Designing a minibinder against a class I SAM-dependent methyltransferase

The target is a class I SAM-dependent methyltransferase from Alphaproteobacteria.

Target sequence: MHPTNFTPALGWPQLTGAYDLAIRLLTREKTWRSALLDQLAPSGDDVILDVGCGTGTFALLVKEAVPNARVVGLDPDPAVLEIAAGKACQAGVEIEWRQAFAHEADRYGDPFTKVVSSLVFHQVPMEEKRRGIAAMVGAVRSGGEVHIADYARQRSRLMRALFGLVQRLDGFENTEPNARGAMEAILADLEPDSGRPRRVVRTPTGEISLFRLKVAPALQNRLAPPVTGGSREAS

Starting minibinder: MTAEEIARLIALLIRLMSFALDNADDDDESFIALAAAAVSELAEIFKEMRRSGRDPPGMFSYTRWRRLYEESQE

Modelled complex:
């Protein structure tokens, strides 16, 4: 085999740029990110956690829209956080970065007013989907909100076929439960109305759904460790 | 294929998929078949681009997640 499969005239940066653009177009990134920001509706009083923040694109959009909001980005990959920190520095904004998995989002005891995730859970095992979403709820203060934008139920044969690109690139095992409604089911189990997406964005790679969960004290009490030998089914 | 030719093919496939979204009956067998064929072609192109380099910045990757998770389970 030859050492490389690319043309010397076009190096990695040129291929990365074309690939990034194609992914943004195929996911309709501007559309779903704009819709997520509108749904999040950040204000200057907000303390916002971005779970699975990657290189910080959405966290930076929040700071751009509302400079006085406090934003924390969380991701398990230190390499992407280094890039995110560089981007925040160049933009002249302050964002706190944390290296952790989604399921560790509530370890810091922070009083976040809003917790958000985008395009994370379709790619992680079912256990991490459950633990990660539970941790997002645990990280938000009572009366706060959880927001998720992700591939979820694919409602037509056409959308199922288009979602096949995501599945072939990212694997079938973790993405198939999402296509069959795993996100809706996890959220509905926590709070029934939250299992219905607020908006569905149709894309060349399938449907991206936007969810919102308002966290009431009763929900947080159910997720807290038992204090006595009582049942967690006290509805 | 050169990178320029790959970029043109990707753009063409995106326009075809967008046409399928805007103009297809979601139950139309011809549009479903076209979508499946386009997905198959595009997946092979993107897999080849990934083999040529690292995952693009900002893109979530199950392979990266799994590596990090396994390292954390010591």
């Amino acid at each position: 085999m030859h050492p490389t499969n690319f043309t010397p005239a076009l190096g990695w940066p040129q291929l990365t740029g074309a690939y990034d653009l194609a992914i943004r177009l195929l996911t309709r990134e501007k559309t779903w990110r704009s819709a997520l920001l509108d749904q999040l509706a950040p204000s200057g009083d907000d303390v916002i956690l971005d779970v699975g923040c990657g290189t910080g694109t959405f966290a930076l959009l929040v700071k751009e829209a509302v400079p006085n909001a406090r934003v924390v980005g969380l991701d398990p990959d230190p390499a992407v956080l280094e890039i995110a920190a560089g981007k925040a520095c160049q933009a002249g904004v302050e964002i706190e970065w944390r290296q952790a998995f989604a399921h560790e989002a509530d370890r810091y005891g922070d009083p976040f007013t809003k917790v958000v995730s985008s395009l994370v859970f379709h790619q992680v095992p079912m256990e991490e989907k459950r633990r990660g979403i539970a941790a997002m709820v645990g990280a938000v203060r009572s009366g706060g909100e959880v927001h998720i934008a992700d591939y979820a139920r694919q409602r037509s044969r056409l959308m199922r076929a288009l979602f096949g690109l995501v599945q072939r690139l990212d694997g079938f095992e973790n993405t198939e439960p999402n296509a069959r409604g795993a996100m809706e089911a996890i959220l509905a189990d926590l709070e029934p109305d939250s299992g219905r997406p607020r908006r569905v964005v149709r894309t060349p790679t399938g449907e991206i759904s936007l969810f919102r969960l308002k966290v009431a004290p009763a929900l947080q009490n159910r997720l807290a460790p038992p204090v006595t030998g009582g049942s967690r089914e006290a509805s | 294929m050169t990178a320029e030719e790959i970029a043109r093919l990707i753009a063409l496939l995106i326009r075809l998929m967008s046409f399928a979204l805007d103009n297809a009956d979601d139950d139309d067998e011809s549009f479903i078949a076209l979508a499946a064929a386009a997905v198959s072609e595009l997946a092979e192109i993107f897999k080849e681009m990934r083999r040529s380099g690292r995952d693009p910045p900002g893109m979530f990757s199950y392979t990266r997640w799994r590596r990090l998770y396994e390292e954390s389970q010591e």

Every structure and every change in binding described here comes from computation rather than measurement.

We begin with A43E, in the binder's second helix, and predicted affinity is lower. Ala43 rests against the target's Arg168, and glutamate keeps that contact while adding a salt bridge. Nearby, however, the binder's Arg50 loses its hold on the target's Leu169, including a hydrogen bond to the backbone. The new charge pair may be worth less than what it disturbs. The starting design remains our reference, the best design so far.

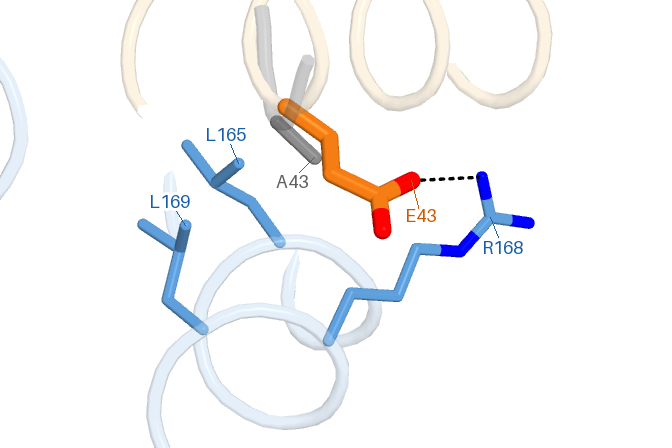
A43E beside the target's Leu165, Arg168 and Leu169, with the old side chain gray, the new one orange and target residues blue. Each close-up shows one of several predicted models, with close polar atoms joined by dashes; a bond that most other predictions lack is treated as absent in the text.

Next comes I14K, in the first helix, which is predicted to be severely damaging. Ile14 lies on a hydrophobic patch formed by the target's Ala22, Leu25 and Leu26. With lysine there, the binder cannot be placed reliably, so we have no new contacts to read. A likely cause is the cost of bringing a charge into a nonpolar patch. We keep isoleucine.

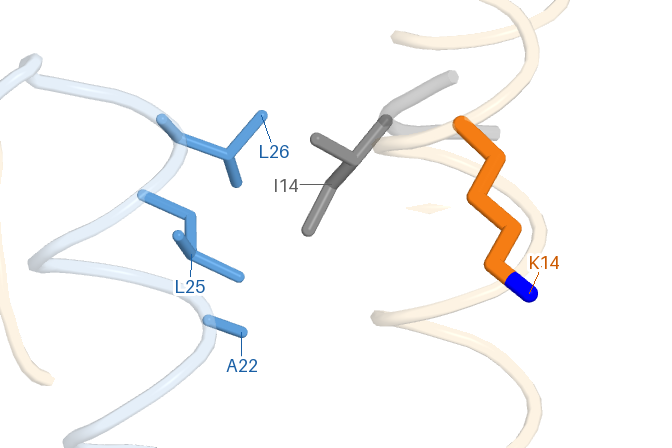
I14K, with the variant laid onto the earlier design's pose, near the target's Ala22, Leu25 and Leu26.

One helical turn along, M17E is predicted to destabilize the complex greatly. Met17 reaches the target's Leu162 and Pro204, whereas glutamate only grazes Leu25 and Pro204. The binder shifts, and its Ile14 and Leu21 lose contact with the target's Ala22 and Leu162, respectively. This surface appears to suit a flexible, greasy side chain much better than a carboxylate, and methionine stays.

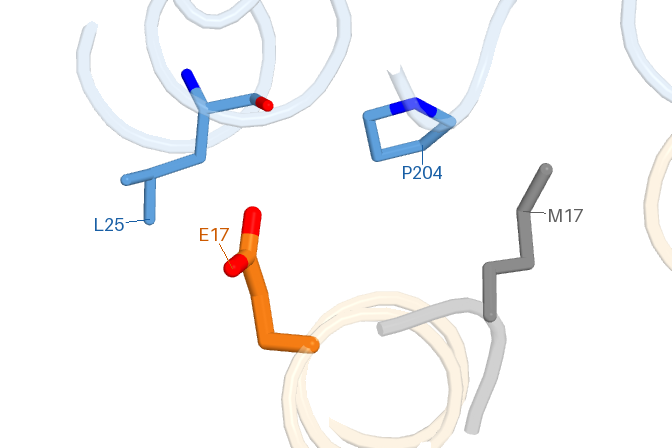
M17E, with the old binder laid onto the new pose, near the target's Leu25 and Pro204.

Back in the second helix, A35M is predicted to be tolerated, with no real gain or loss. Ala35 touches the target's Leu162, and methionine extends to Leu158 as well, while the binder's Ser40 gives up its hydrogen bond to the target's Arg168. There seems to be room for a longer nonpolar side chain, but no reward for it. The reference is unchanged.

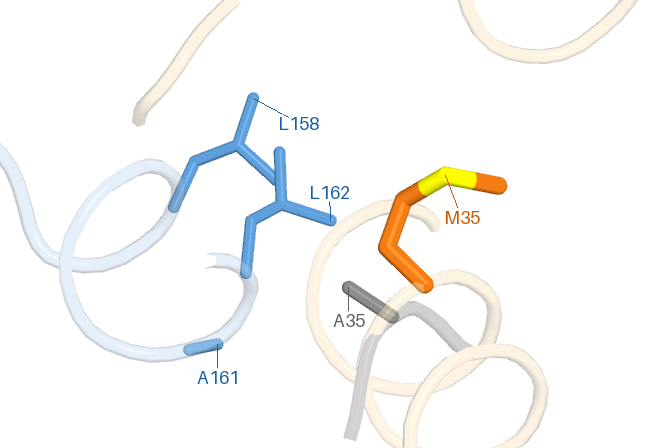
A35M alongside the target's Leu158, Ala161 and Leu162.

With F46L, further along that helix, predicted affinity is about the same. Phe46 spreads across the target's Tyr19, Ile23, Leu26, Leu165 and Leu169. The smaller leucine lets go of Ile23 and Leu26 but holds the rest, and the binder's Met49 and Arg50 pick up the target's Ala18 and Tyr19, respectively, which may compensate. We carry on with phenylalanine.

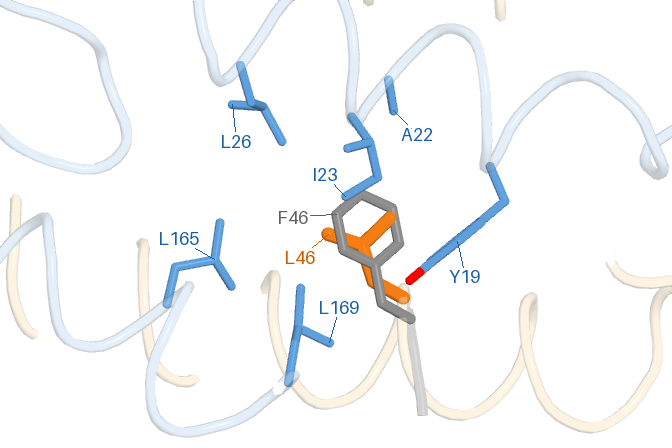
F46L among the target's Tyr19, Ala22, Ile23, Leu26, Leu165 and Leu169.

The variant A24W, in the loop between the first two helices, is predicted to be harmful. Ala24 just brushes the target's Leu158, and tryptophan finds no lasting partner on the target at all. The contacts do little to explain the loss, though a bulky ring might be awkward for the loop. We leave this change behind.

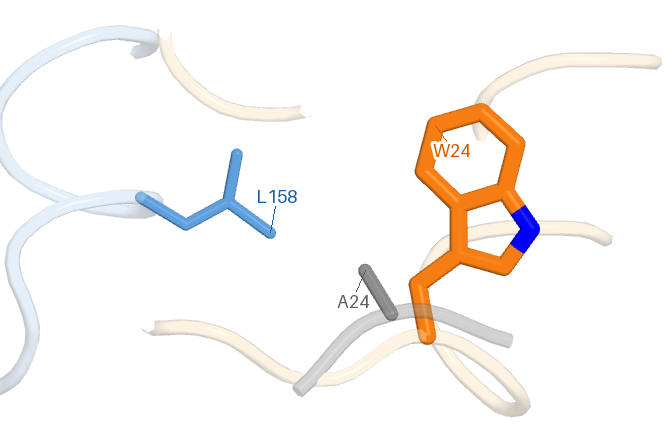
A24W near the target's Leu158.

R64K, in the loop leading into the third helix, is predicted to be harmless, with no advantage. Arg64 lies against the target's Asp77 and forms a salt bridge with it, and lysine does both too. Either positive side chain seems able to serve this aspartate. The reference keeps arginine.

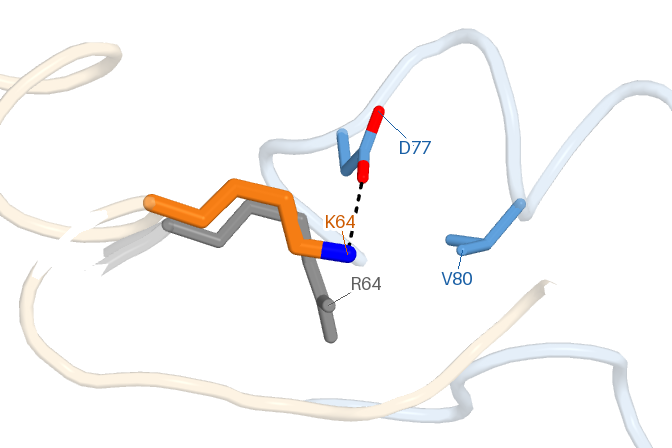
R64K with the target's Asp77 and Val80.

Now we make I32M, E44D, D55S and S72K together, and predicted affinity is essentially unchanged. In the second helix, Met32 meets the target's Arg157 and Leu158 as isoleucine does, while the shorter Asp44 lacks glutamate's salt bridge to Arg168. In the loop that follows, Ser55 loses aspartate's faint contact with the target's Trp12. In the third helix, Lys72 sits more fully against the target's Phe101 than serine does and pairs with Glu104. The pose also moves. Gains and losses may cancel, but we cannot separate them, and none of these changes is kept.

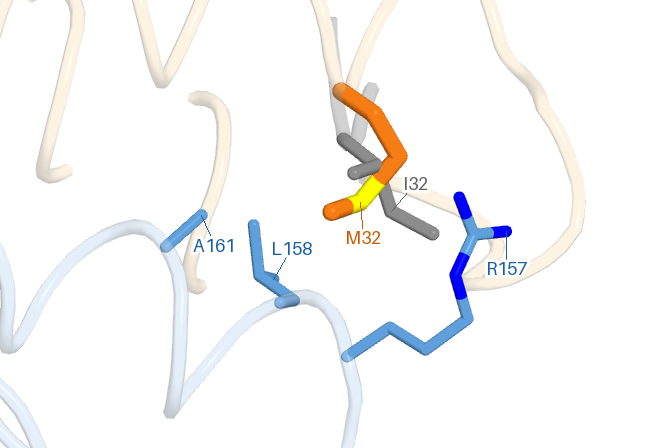
I32M beside the target's Arg157, Leu158 and Ala161.

Then S40A, in the second helix, is predicted to stabilize the complex. Ser40 makes a hydrogen bond to the target's Arg168, which alanine only skims. Further along the chain, the binder's Met49 gains the target's Leu15, and its Pro56 gains Trp12. An exposed hydrogen bond competes with water and is often worth little, and alanine favors a helix more than serine does, so the helix may simply sit better. This variant becomes the reference.

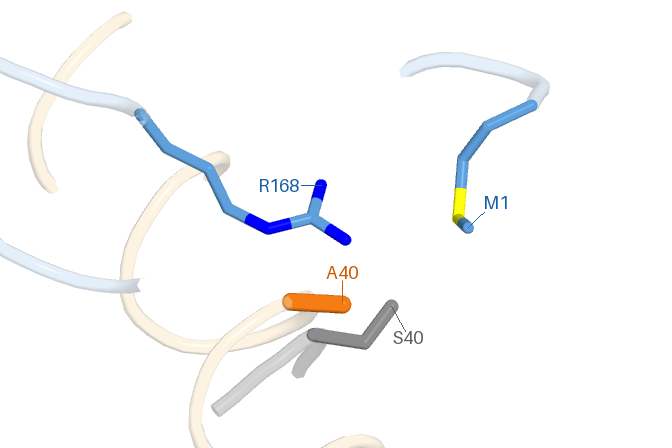
S40A near the target's Met1 and Arg168.

On that background we combine R54I, D55A, F60L and Y69F, and the set is predicted to be advantageous. The first three lie in the long loop after the second helix. Arg54 has only a glancing contact with the target's Trp12, while isoleucine nestles against Trp12 and Leu15. Asp55 has no steady partner, while alanine meets the target's Tyr19. Phe60 touches the target's Leu169, while leucine settles among Ile23, Leu119 and Tyr151.

In the third helix, Tyr69 contacts the target's Phe101 and His103, and phenylalanine keeps Phe101 while trading His103 for Pro125 and Glu128. Broader nonpolar coverage is a plausible explanation, though no single change can take the credit. All four go into the new reference.

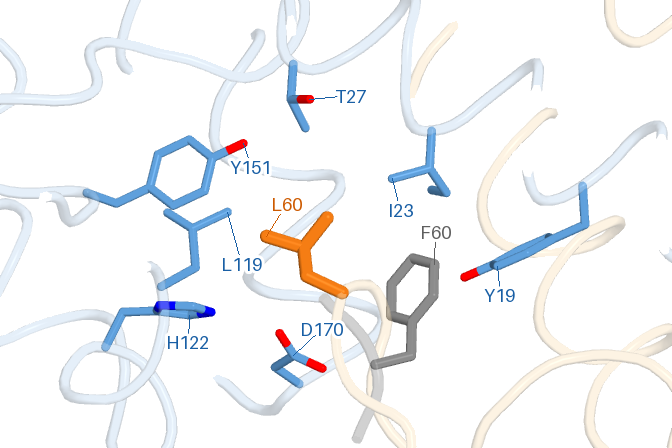
F60L among the target's Tyr19, Ile23, Thr27, Leu119, His122, Tyr151 and Asp170.

We return to F46L on this reference, and here predicted affinity is lower. Phe46 now contacts the target's Tyr19, Leu26 and Leu169, and leucine exchanges Leu26 for Leu165. Further away, the binder's Trp65 loses the target's Val124, and its Ser72 loses Phe101. Leucine gives up Leu26 in the earlier, neutral variant too, so that loss alone cannot explain the difference. The cost seems to depend on the surrounding design, and we retain phenylalanine.

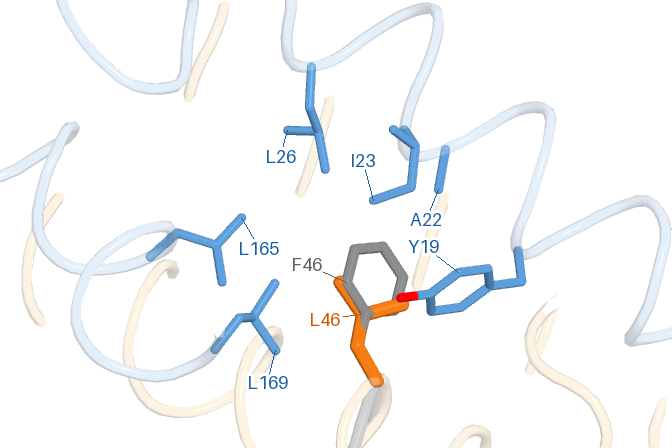
F46L in the updated reference, with the target's Tyr19, Ala22, Ile23, Leu26, Leu165 and Leu169.

In the first helix, S18W is predicted to be tolerated, leaving binding much as it is. Ser18 is at the limit of contact with the target's Pro204. Tryptophan lies against Pro204 and Arg28 and makes a hydrogen bond to the backbone of the target's Leu25. The contacts look richer and do not tell us why nothing is gained. Serine stays.

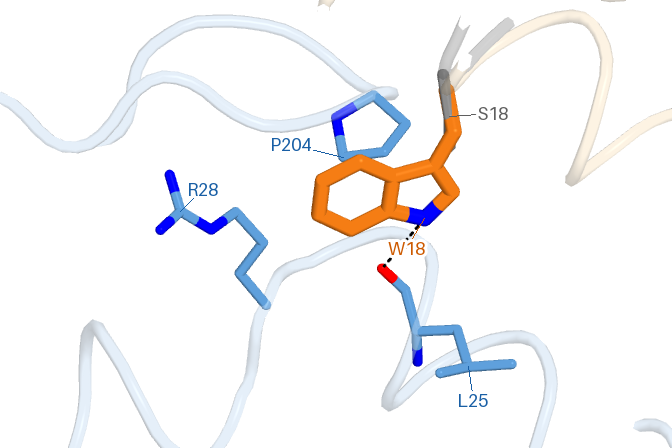
S18W next to the target's Leu25, Arg28 and Pro204.

The change L21F, in the same helix, is predicted to destabilize the complex. Leu21 fits among the target's Met159, Leu162, Arg202, Thr203 and Pro204, and phenylalanine touches the very same residues. Around it, though, contacts rearrange: the binder's Met17 loses the target's Pro204, and its Leu42 loses Leu26. The larger ring may be crowding a site that leucine already fills, and we do not adopt it.

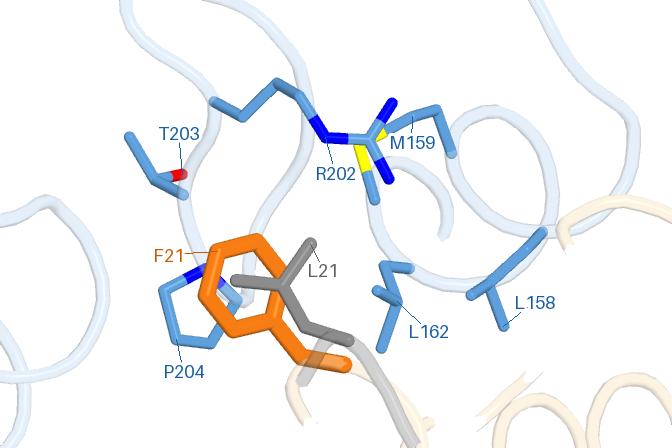
L21F among the target's Leu158, Met159, Leu162, Arg202, Thr203 and Pro204.

Taken together, D26T, I45H, K47R and A55K are predicted to be very harmful. In the first loop, Asp26 touches the target's Ser156 and forms a salt bridge with Arg202, and threonine replaces both with a contact to Leu158. In the second helix, neither isoleucine nor histidine at position 45 engages the target steadily. Lys47 is only loosely near the target's Arg168 and Leu169, while arginine makes a hydrogen bond to the backbone of Arg168 but brings like charges close. In the long loop, Lys55 keeps little of alanine's contact with the target's Tyr19. The lost salt bridge, the repulsion and the weaker packing could each contribute, and the whole set is dropped.

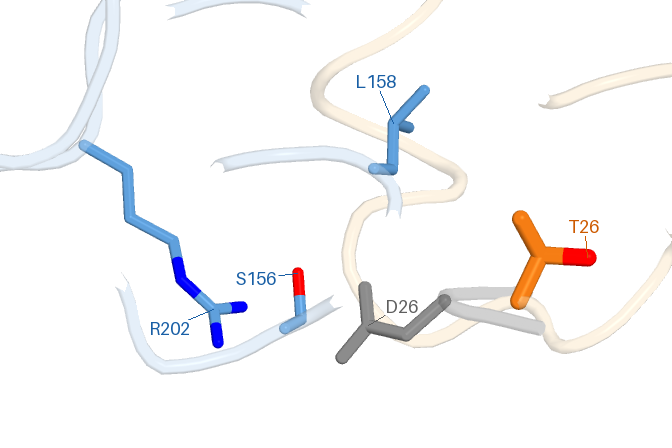
D26T near the target's Ser156, Leu158 and Arg202.

With L42F, in the second helix, predicted affinity is far lower. Leu42 bridges the target's Leu26 and Leu165, while phenylalanine holds only Leu165. The first helix is affected as well: the binder's Met17 loses the target's Leu26, and its Ala3 and Ile6 lose Gly11 and Leu15, respectively. The ring may disturb how the two helices sit together on the target. We keep leucine.

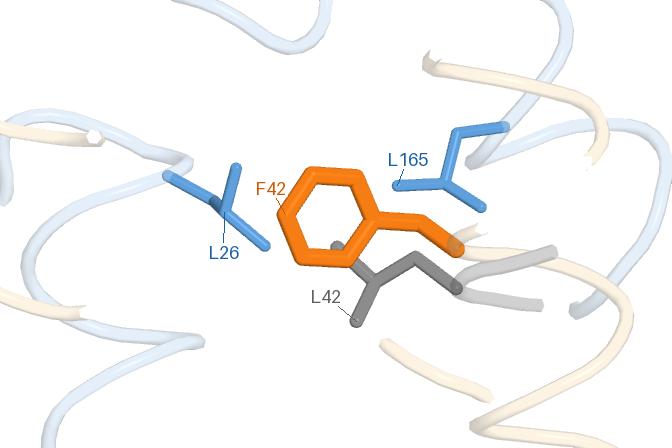
L42F with the target's Leu26 and Leu165.

The best design overall is therefore the one carrying S40A, R54I, D55A, F60L and Y69F. Its predicted binding is much stronger than that of the start, and its interface is modelled with confidence.

Final minibinder: MTAEEIARLIALLIRLMSFALDNADDDDESFIALAAAAVAELAEIFKEMRRSGIAPPGMLSYTRWRRLFEESQE

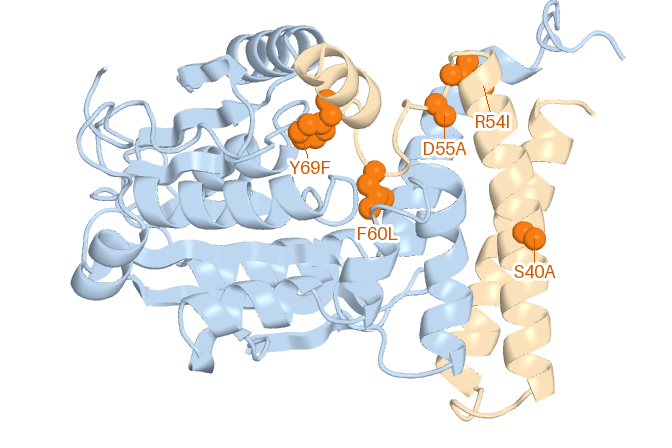
The whole final complex, with the target pale blue, the binder pale orange and the side chains that differ from the start as orange spheres.

So what does this target want? The predictions favor a close-fitting hydrophobic face, with the binder's Ile14, Met17, Leu21, Leu42 and Phe46 covering the target's surface around Leu26, Leu162, Leu165 and Pro204. They argue against charges like those tried at binder positions 14 and 17, and against phenylalanine at 21 and 42. At 46, phenylalanine is the safer choice.

Beyond that face, the predictions favor alanine at binder position 40 and, as a group, the nonpolar Ile54, Ala55, Leu60 and Phe69, which reach the target's Trp12, Tyr19, Leu119 and Phe101, respectively. Either arginine or lysine at binder position 64 suits the target's Asp77. The salt bridge from the binder's Asp26 to the target's Arg202 looks worth keeping, although it is never tested alone. Extra contacts are not enough by themselves: larger side chains at binder positions 18 and 35 bring no predicted gain, and glutamate at 43 and tryptophan at 24 are best avoided.